A shallow patch that mixes oily and charged groups poses a double problem: a binder must cover the nonpolar surface without burying a charge that has no partner. The S1 RNA-binding domain-containing transcription accessory protein from Lactobacillales presents such a mixture, with phenylalanines and leucines lying among aspartates, lysines and an arginine, mostly on strands and loops.

The target sequence: MNIGFETLKDIINALIQPGRDMRDSMSGPLLRKDVLSMEDLQAGMEIKGTVRNVLDFGAFVDIGVKQDGLVHISKLSPKFVKKPNDIVSVGEIVTVWIEQVDLQKGRISLTMIDPGESK

The starting design, a helical minibinder of 80 residues: SLEEIVRRIMRLATDPNATEEEAREALAEFKRYVDENGISYEDAREILSEIIHIYWFQIPDVLLAVMTELMEELREEENQ

All structures and binding effects described here are computed, and none has been measured. Each trial makes one or more replacements in the template, meaning the best design so far, and is judged against it.

## Trial 1: I59E

Binder Ile59 lies in the loop between helices 3 and 4, where its backbone hydrogen-bonds to target Arg107. With I59E, predicted binding suffers badly.

The variant cannot be placed reliably on the target. Glutamate near arginine looks attractive, but the original contact uses the backbone, and a charged side chain may unsettle the loop that presents it. Ile59 stays.

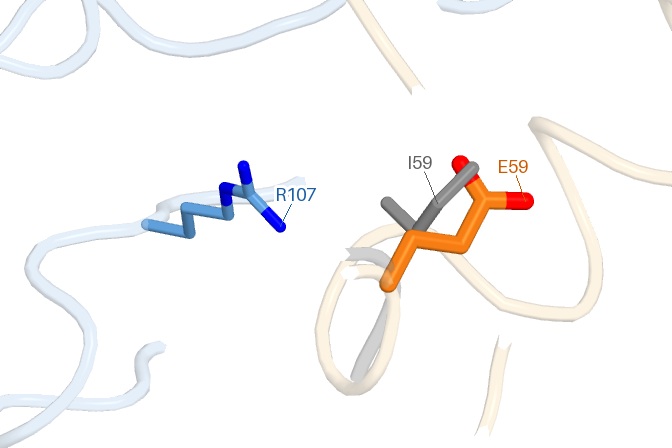
I59E laid onto the earlier design's pose, with the old side chain gray, the new one orange and target Arg107 blue. Throughout, dashed lines are the polar contacts of just the one model drawn; the text counts only contacts that most of the models share.

## Trial 2: L64E

Binder Leu64, in helix 4, only grazes target Phe57 and Arg107. Here's the takeaway for L64E: modelled binding deteriorates sharply.

No dependable bound arrangement emerges. A leucine with little direct contact may still help close a nonpolar region, where a carboxylate would be costly to strip of water. The template is unchanged.

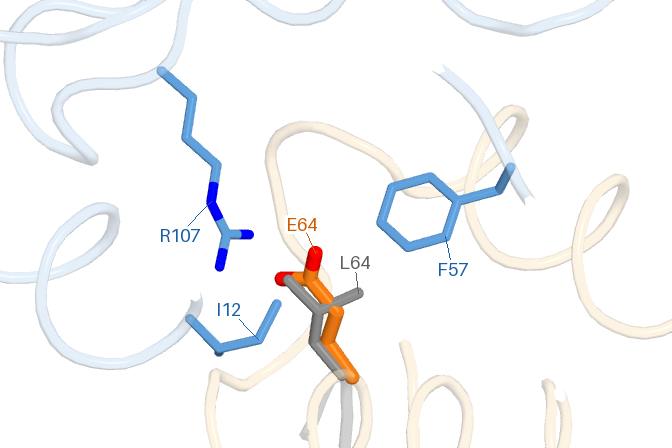
L64E laid onto the earlier design's pose, beside target Ile12, Phe57 and Arg107.

## Trial 3: I59Y

This replacement puts an aromatic ring on the binder loop residue whose backbone bonds to target Arg107. If I59Y goes ahead, the template is expected to remain the better binder.

The variant's position on the target is uncertain, so contacts cannot explain the loss. Tyrosine may be too bulky or too polar for this turn, and it is not kept.

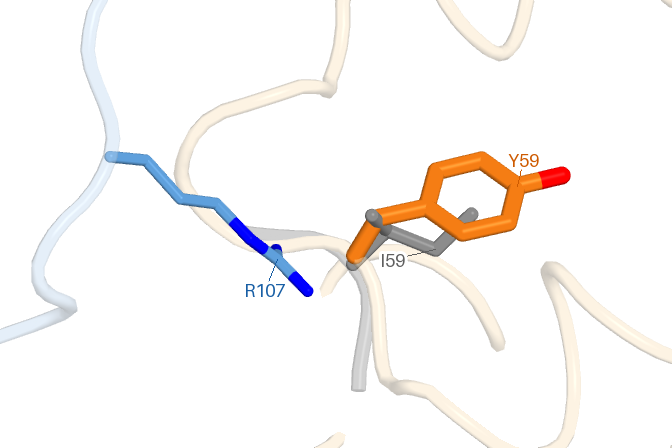
I59Y near target Arg107.

## Trial 4: W56G

Binder Trp56, in helix 3, rests against target Phe60, Leu70, Arg107 and Ser109. Its side chain hydrogen-bonds to the backbone of target Ile108, and its own backbone to Arg107. Consider W56G: relative to the template, predicted affinity is greatly lowered.

No convincing complex forms in the model. Glycine offers neither the broad face of the indole nor its hydrogen-bond donor, and it probably loosens the helix too. Trp56 is retained.

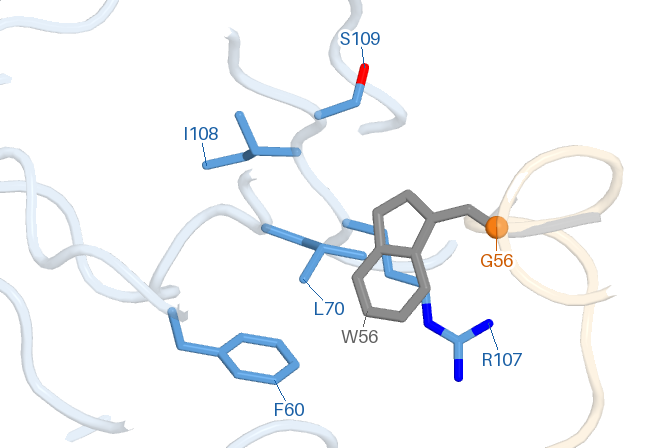
W56G laid onto the earlier design's pose, among target Phe60, Leu70, Arg107, Ile108 and Ser109.

## Trial 5: M71F

Binder Met71, in helix 4, lies against target Asp56 and Phe57. Once M71F is made, the computed interaction is strengthened.

Phe71 touches the same residues, and elsewhere binder Glu42 gains a salt bridge to target Lys82. A rigid ring plausibly suits the target's phenylalanine better than flexible methionine, giving up less freedom on binding. M71F enters the template.

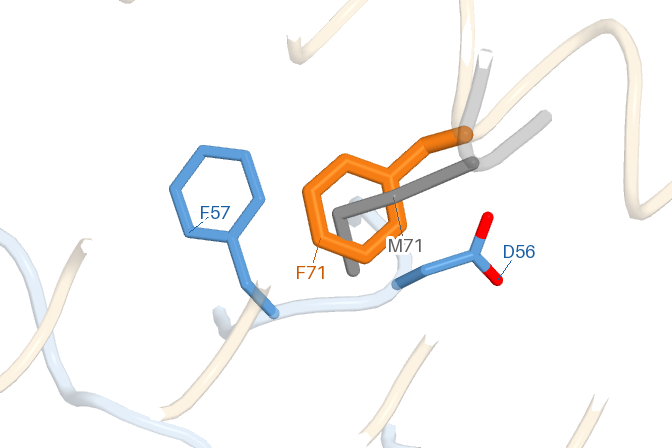
M71F beside target Asp56 and Phe57.

## Trial 6: I59V

I59V trims one carbon from the binder loop residue that bonds through its backbone to target Arg107. On this replacement, predicted binding improves.

Val59 keeps that bond. Elsewhere, binder Tyr41 gains a hydrogen bond to target Asp56 and binder Arg45 gains one to the backbone of target Lys82, while binder Ser49 loses one to target His72. The local contact does not explain the gain, though a different aliphatic shape may let the helices settle differently. Val59 is carried forward.

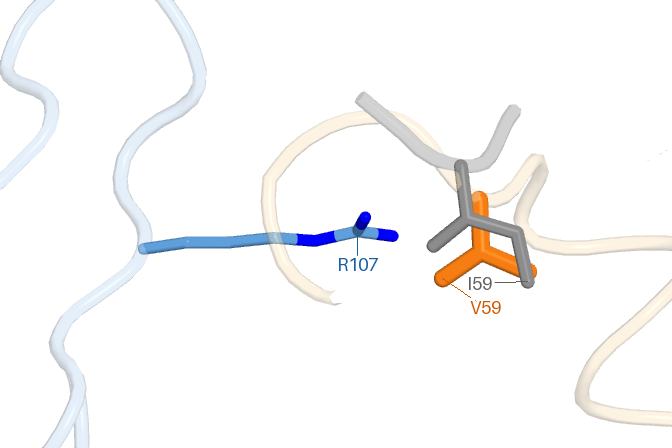
I59V near target Arg107.

## Trial 7: F57L

The binder's own Phe57, in helix 3, spreads across target Gln100, Asp102, Arg107, Ile108 and Ser109. The takeaway for F57L is that modelled binding deteriorates.

Leucine still reaches Gln100, Asp102 and Arg107, but no longer Ile108 or Ser109. It seems too small to cover these strands as the flat ring does. The template keeps phenylalanine.

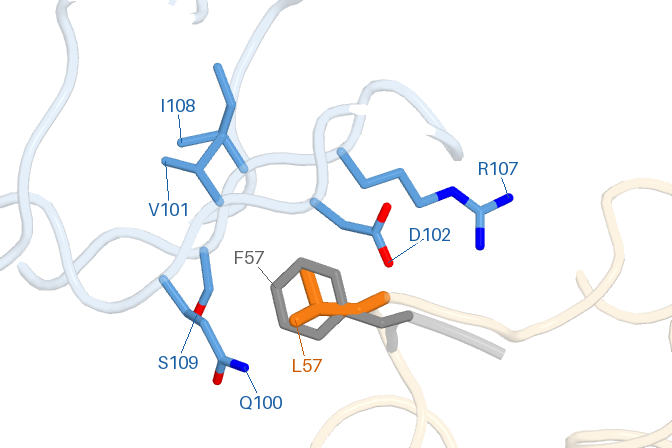
F57L among target Gln100, Val101, Asp102, Arg107, Ile108 and Ser109.

## Trial 8: F57Y

Here the same binder ring, lying on the target strands around Gln100 and Ile108, receives a hydroxyl. If F57Y goes ahead, the template is predicted to be by far the better binder.

The variant has no trustworthy placement. Taken with the leucine result, this suggests a closely fitted space, with no room or no partner for a hydroxyl at the ring's tip. Phenylalanine stays.

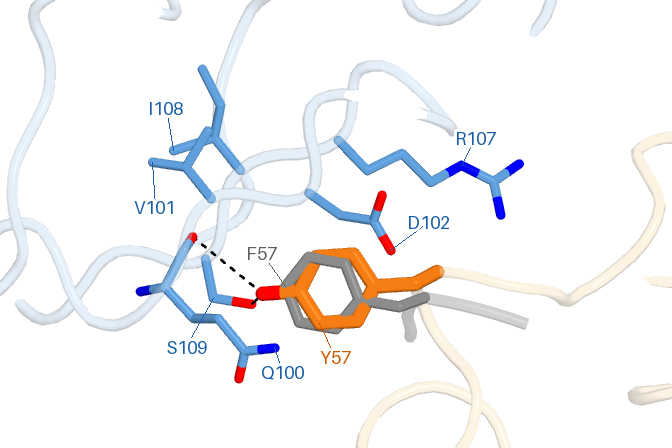
F57Y among target Gln100, Val101, Asp102, Arg107, Ile108 and Ser109.

## Trial 9: I52L

Binder Ile52, in helix 3, presses against target Phe57. Consider I52L, which swaps it for its isomer. Relative to the template, computed affinity is much lower.

The model finds no reliable way to seat the variant. Size and hydrophobicity hardly change, so the likely cause is shape: moving the branch outward may spoil the fit against the target's ring or within the binder. Ile52 remains.

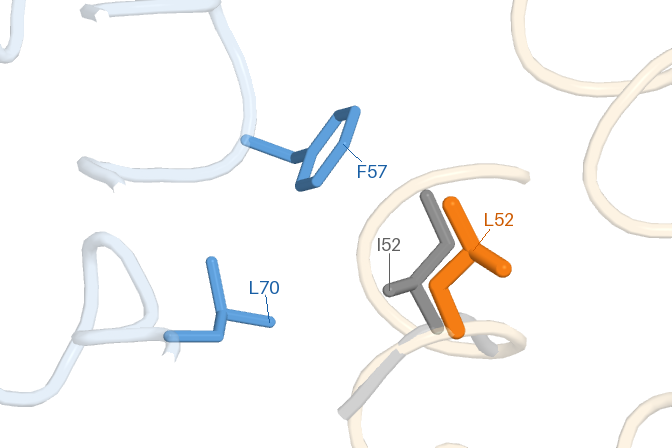
I52L beside target Phe57 and Leu70.

## Trial 10: Y41E

In the template, binder Tyr41 of helix 3 hydrogen-bonds to target Asp56. Once Y41E is made, the predicted interaction is severely undermined.

Glu41 makes no lasting contact with the target, and the bond from binder Arg45 to the backbone of target Lys82 also disappears. Exchanging a hydrogen-bond donor for a negative charge near an aspartate probably turns attraction into repulsion. The replacement is dropped.

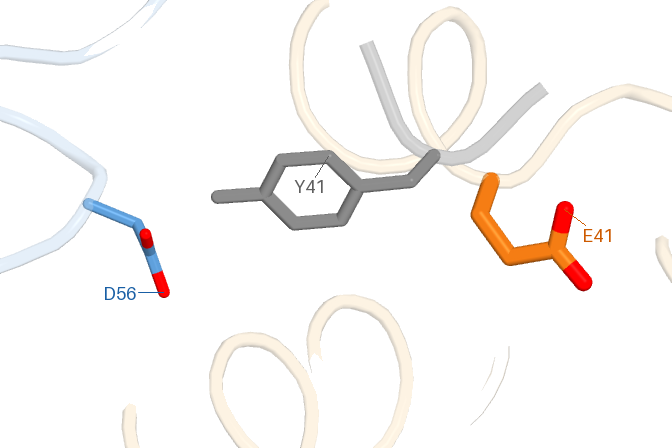
Y41E near target Asp56.

## Trial 11: Q58R and E72D

Binder Gln58, in helix 3, brushes target Lys105 and Arg107. Binder Glu72, in helix 4, touches target Ile3 and hydrogen-bonds to its backbone. On the matter of Q58R with E72D, modelled binding suffers heavily.

The complex is too uncertain to yield contacts. Arginine might be repelled by the target's basic residues, or aspartate might be too short, but this trial cannot separate the two effects. Neither replacement is kept.

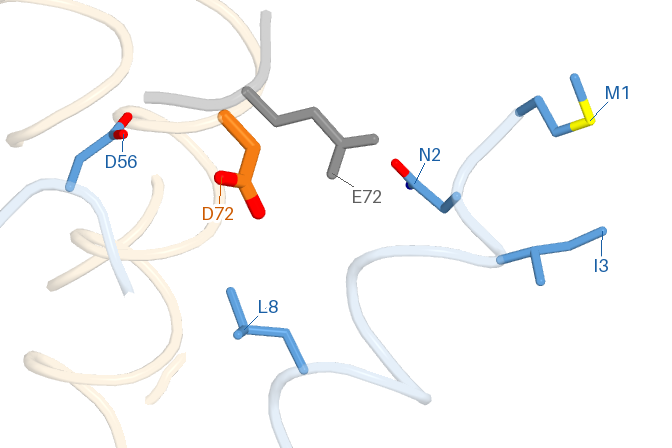
E72D with target Met1, Asn2, Ile3, Leu8 and Asp56.

## Trial 12: R45F

Binder Arg45, in helix 3, lies against target Asp56 and hydrogen-bonds to the backbone of target Lys82. Here's the takeaway for R45F: predicted binding deteriorates.

Phe45 finds no consistent partner, the binder shifts on the target, and binder Tyr41 loses its bond to Asp56. This polar edge appears to suit a long, positive hydrogen-bond donor better than a nonpolar ring. Arg45 stays.

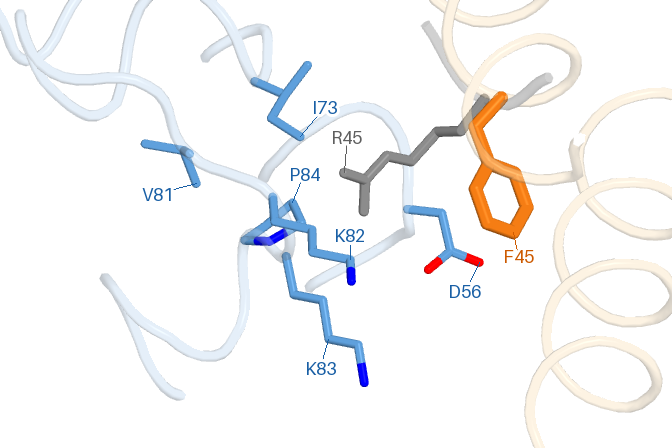
R45F with target Asp56, Ile73, Val81, Lys82, Lys83 and Pro84.

## Trial 13: E72N

Binder Glu72, which contacts target Ile3 and bonds to its backbone, now becomes a shorter, neutral amide. If E72N goes ahead, the template is expected to be the far better binder.

No credible bound position is found. Asparagine can form hydrogen bonds, so its short reach or its weak tendency to form helices may be responsible. The template is unchanged.

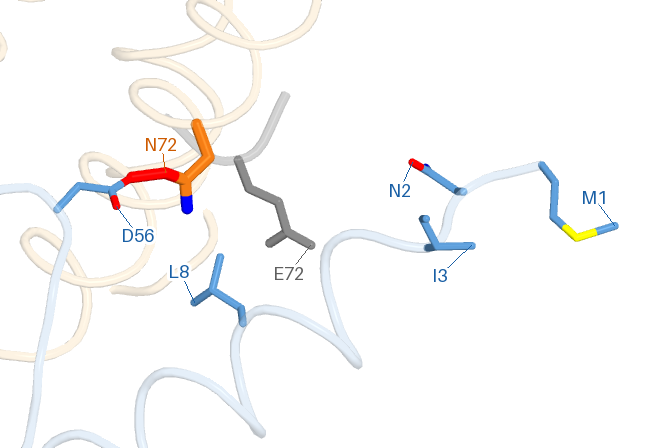
E72N with target Met1, Asn2, Ile3, Leu8 and Asp56.

## Trial 14: E72K

Consider E72K, which reverses the charge of the same binder residue beside target Ile3. Relative to the template, predicted affinity is raised.

Lys72 gives up the Ile3 contacts and only skims target Asp56, so those contacts appear dispensable. Lysine is long and helix-friendly like glutamate, and its charge probably suits the nearby aspartate better, although so light a contact is thin evidence. E72K joins the template.

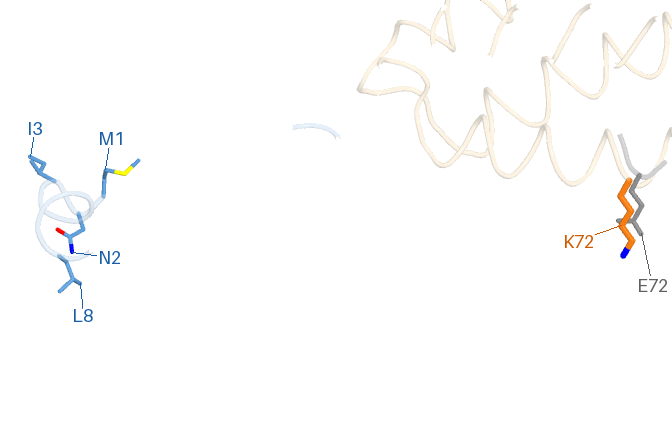
E72K with target Met1, Asn2, Ile3 and Leu8.

## Trial 15: V59L and T68I

Binder Val59 bonds through its backbone to target Arg107, while binder Thr68, in helix 4, makes only glancing contact with target Phe57. Once V59L and T68I are made, the computed interaction is strengthened.

The Leu59 backbone now bonds to both target Lys105 and Arg107, and Ile68 nestles against target Leu55 and Phe57. Binder Arg45 loses its bond to the backbone of target Lys82. A better-positioned loop and fuller nonpolar contact could each contribute, so neither takes the credit alone. Both are carried forward.

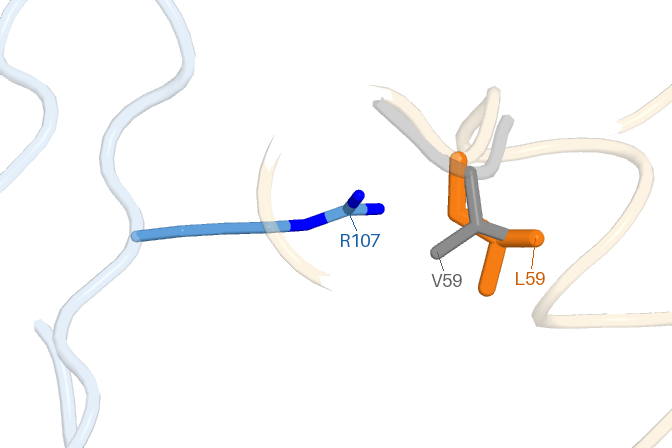
V59L near target Arg107.

## Trial 16: L59I

Binder Leu59, whose backbone bonds to target Lys105 and Arg107, is exchanged for isoleucine while Ile68 stays in place. The takeaway for L59I is that predicted binding deteriorates.

Ile59 holds the Arg107 bond but loses the one to Lys105. Side-chain shape therefore seems to tune how the loop presents its backbone. Leucine is kept, though this comparison with isoleucine does not show how it alone compares with valine.

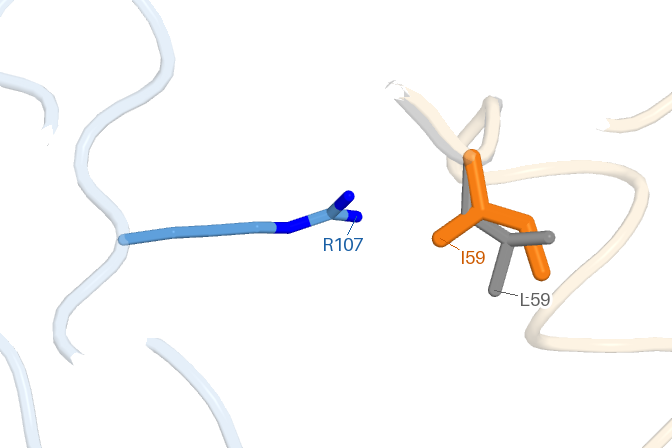
L59I near target Arg107, with the old binder laid onto the new pose.

## What this target wants

The best design is the template from trial 15, which differs from the start by I59L, T68I, M71F and E72K. It is predicted to bind far better than the starting design, and its interface is modelled with confidence.

Its sequence: SLEEIVRRIMRLATDPNATEEEAREALAEFKRYVDENGISYEDAREILSEIIHIYWFQLPDVLLAVMIELFKELREEENQ

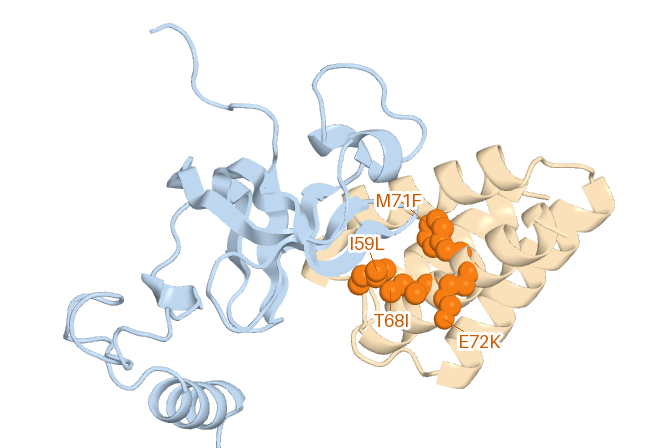
The whole final complex, with the target pale blue, the binder pale orange and the side chains that differ from the start as orange spheres.

The predictions favor two nonpolar clusters. In one, binder Trp56 and Phe57 cover the target strands around Phe60, Leu70 and Arg107 to Ser109, calling for an indole and a plain phenyl ring. In the other, binder Ile52, Ile68 and Phe71 gather around target Phe57, with isoleucine preferred to leucine at 52 and phenylalanine to methionine at 71. The separate benefit of Ile68 is untested.

Polar contacts frame these clusters. Binder Ser49 and His53 meet target His72, and binder Asp61 forms a salt bridge with target Arg107. Binder position 59 does best with an aliphatic side chain, here leucine, while its backbone makes the hydrogen bonds. Near target Asp56, the models favor donors and positive charge: binder Arg45 lies against it and Arg75 forms a salt bridge with it, while Tyr41 and Lys72 outscore their tested alternatives without being firm contacts in the final complex.

The predictions argue against glutamate at binder positions 41, 59 and 64, tyrosine at 57 and 59, phenylalanine at 45, smaller residues at 56 and 57, and a short side chain such as asparagine at 72. At this site, even an exchange of isomers deserves to be treated as a real change of shape.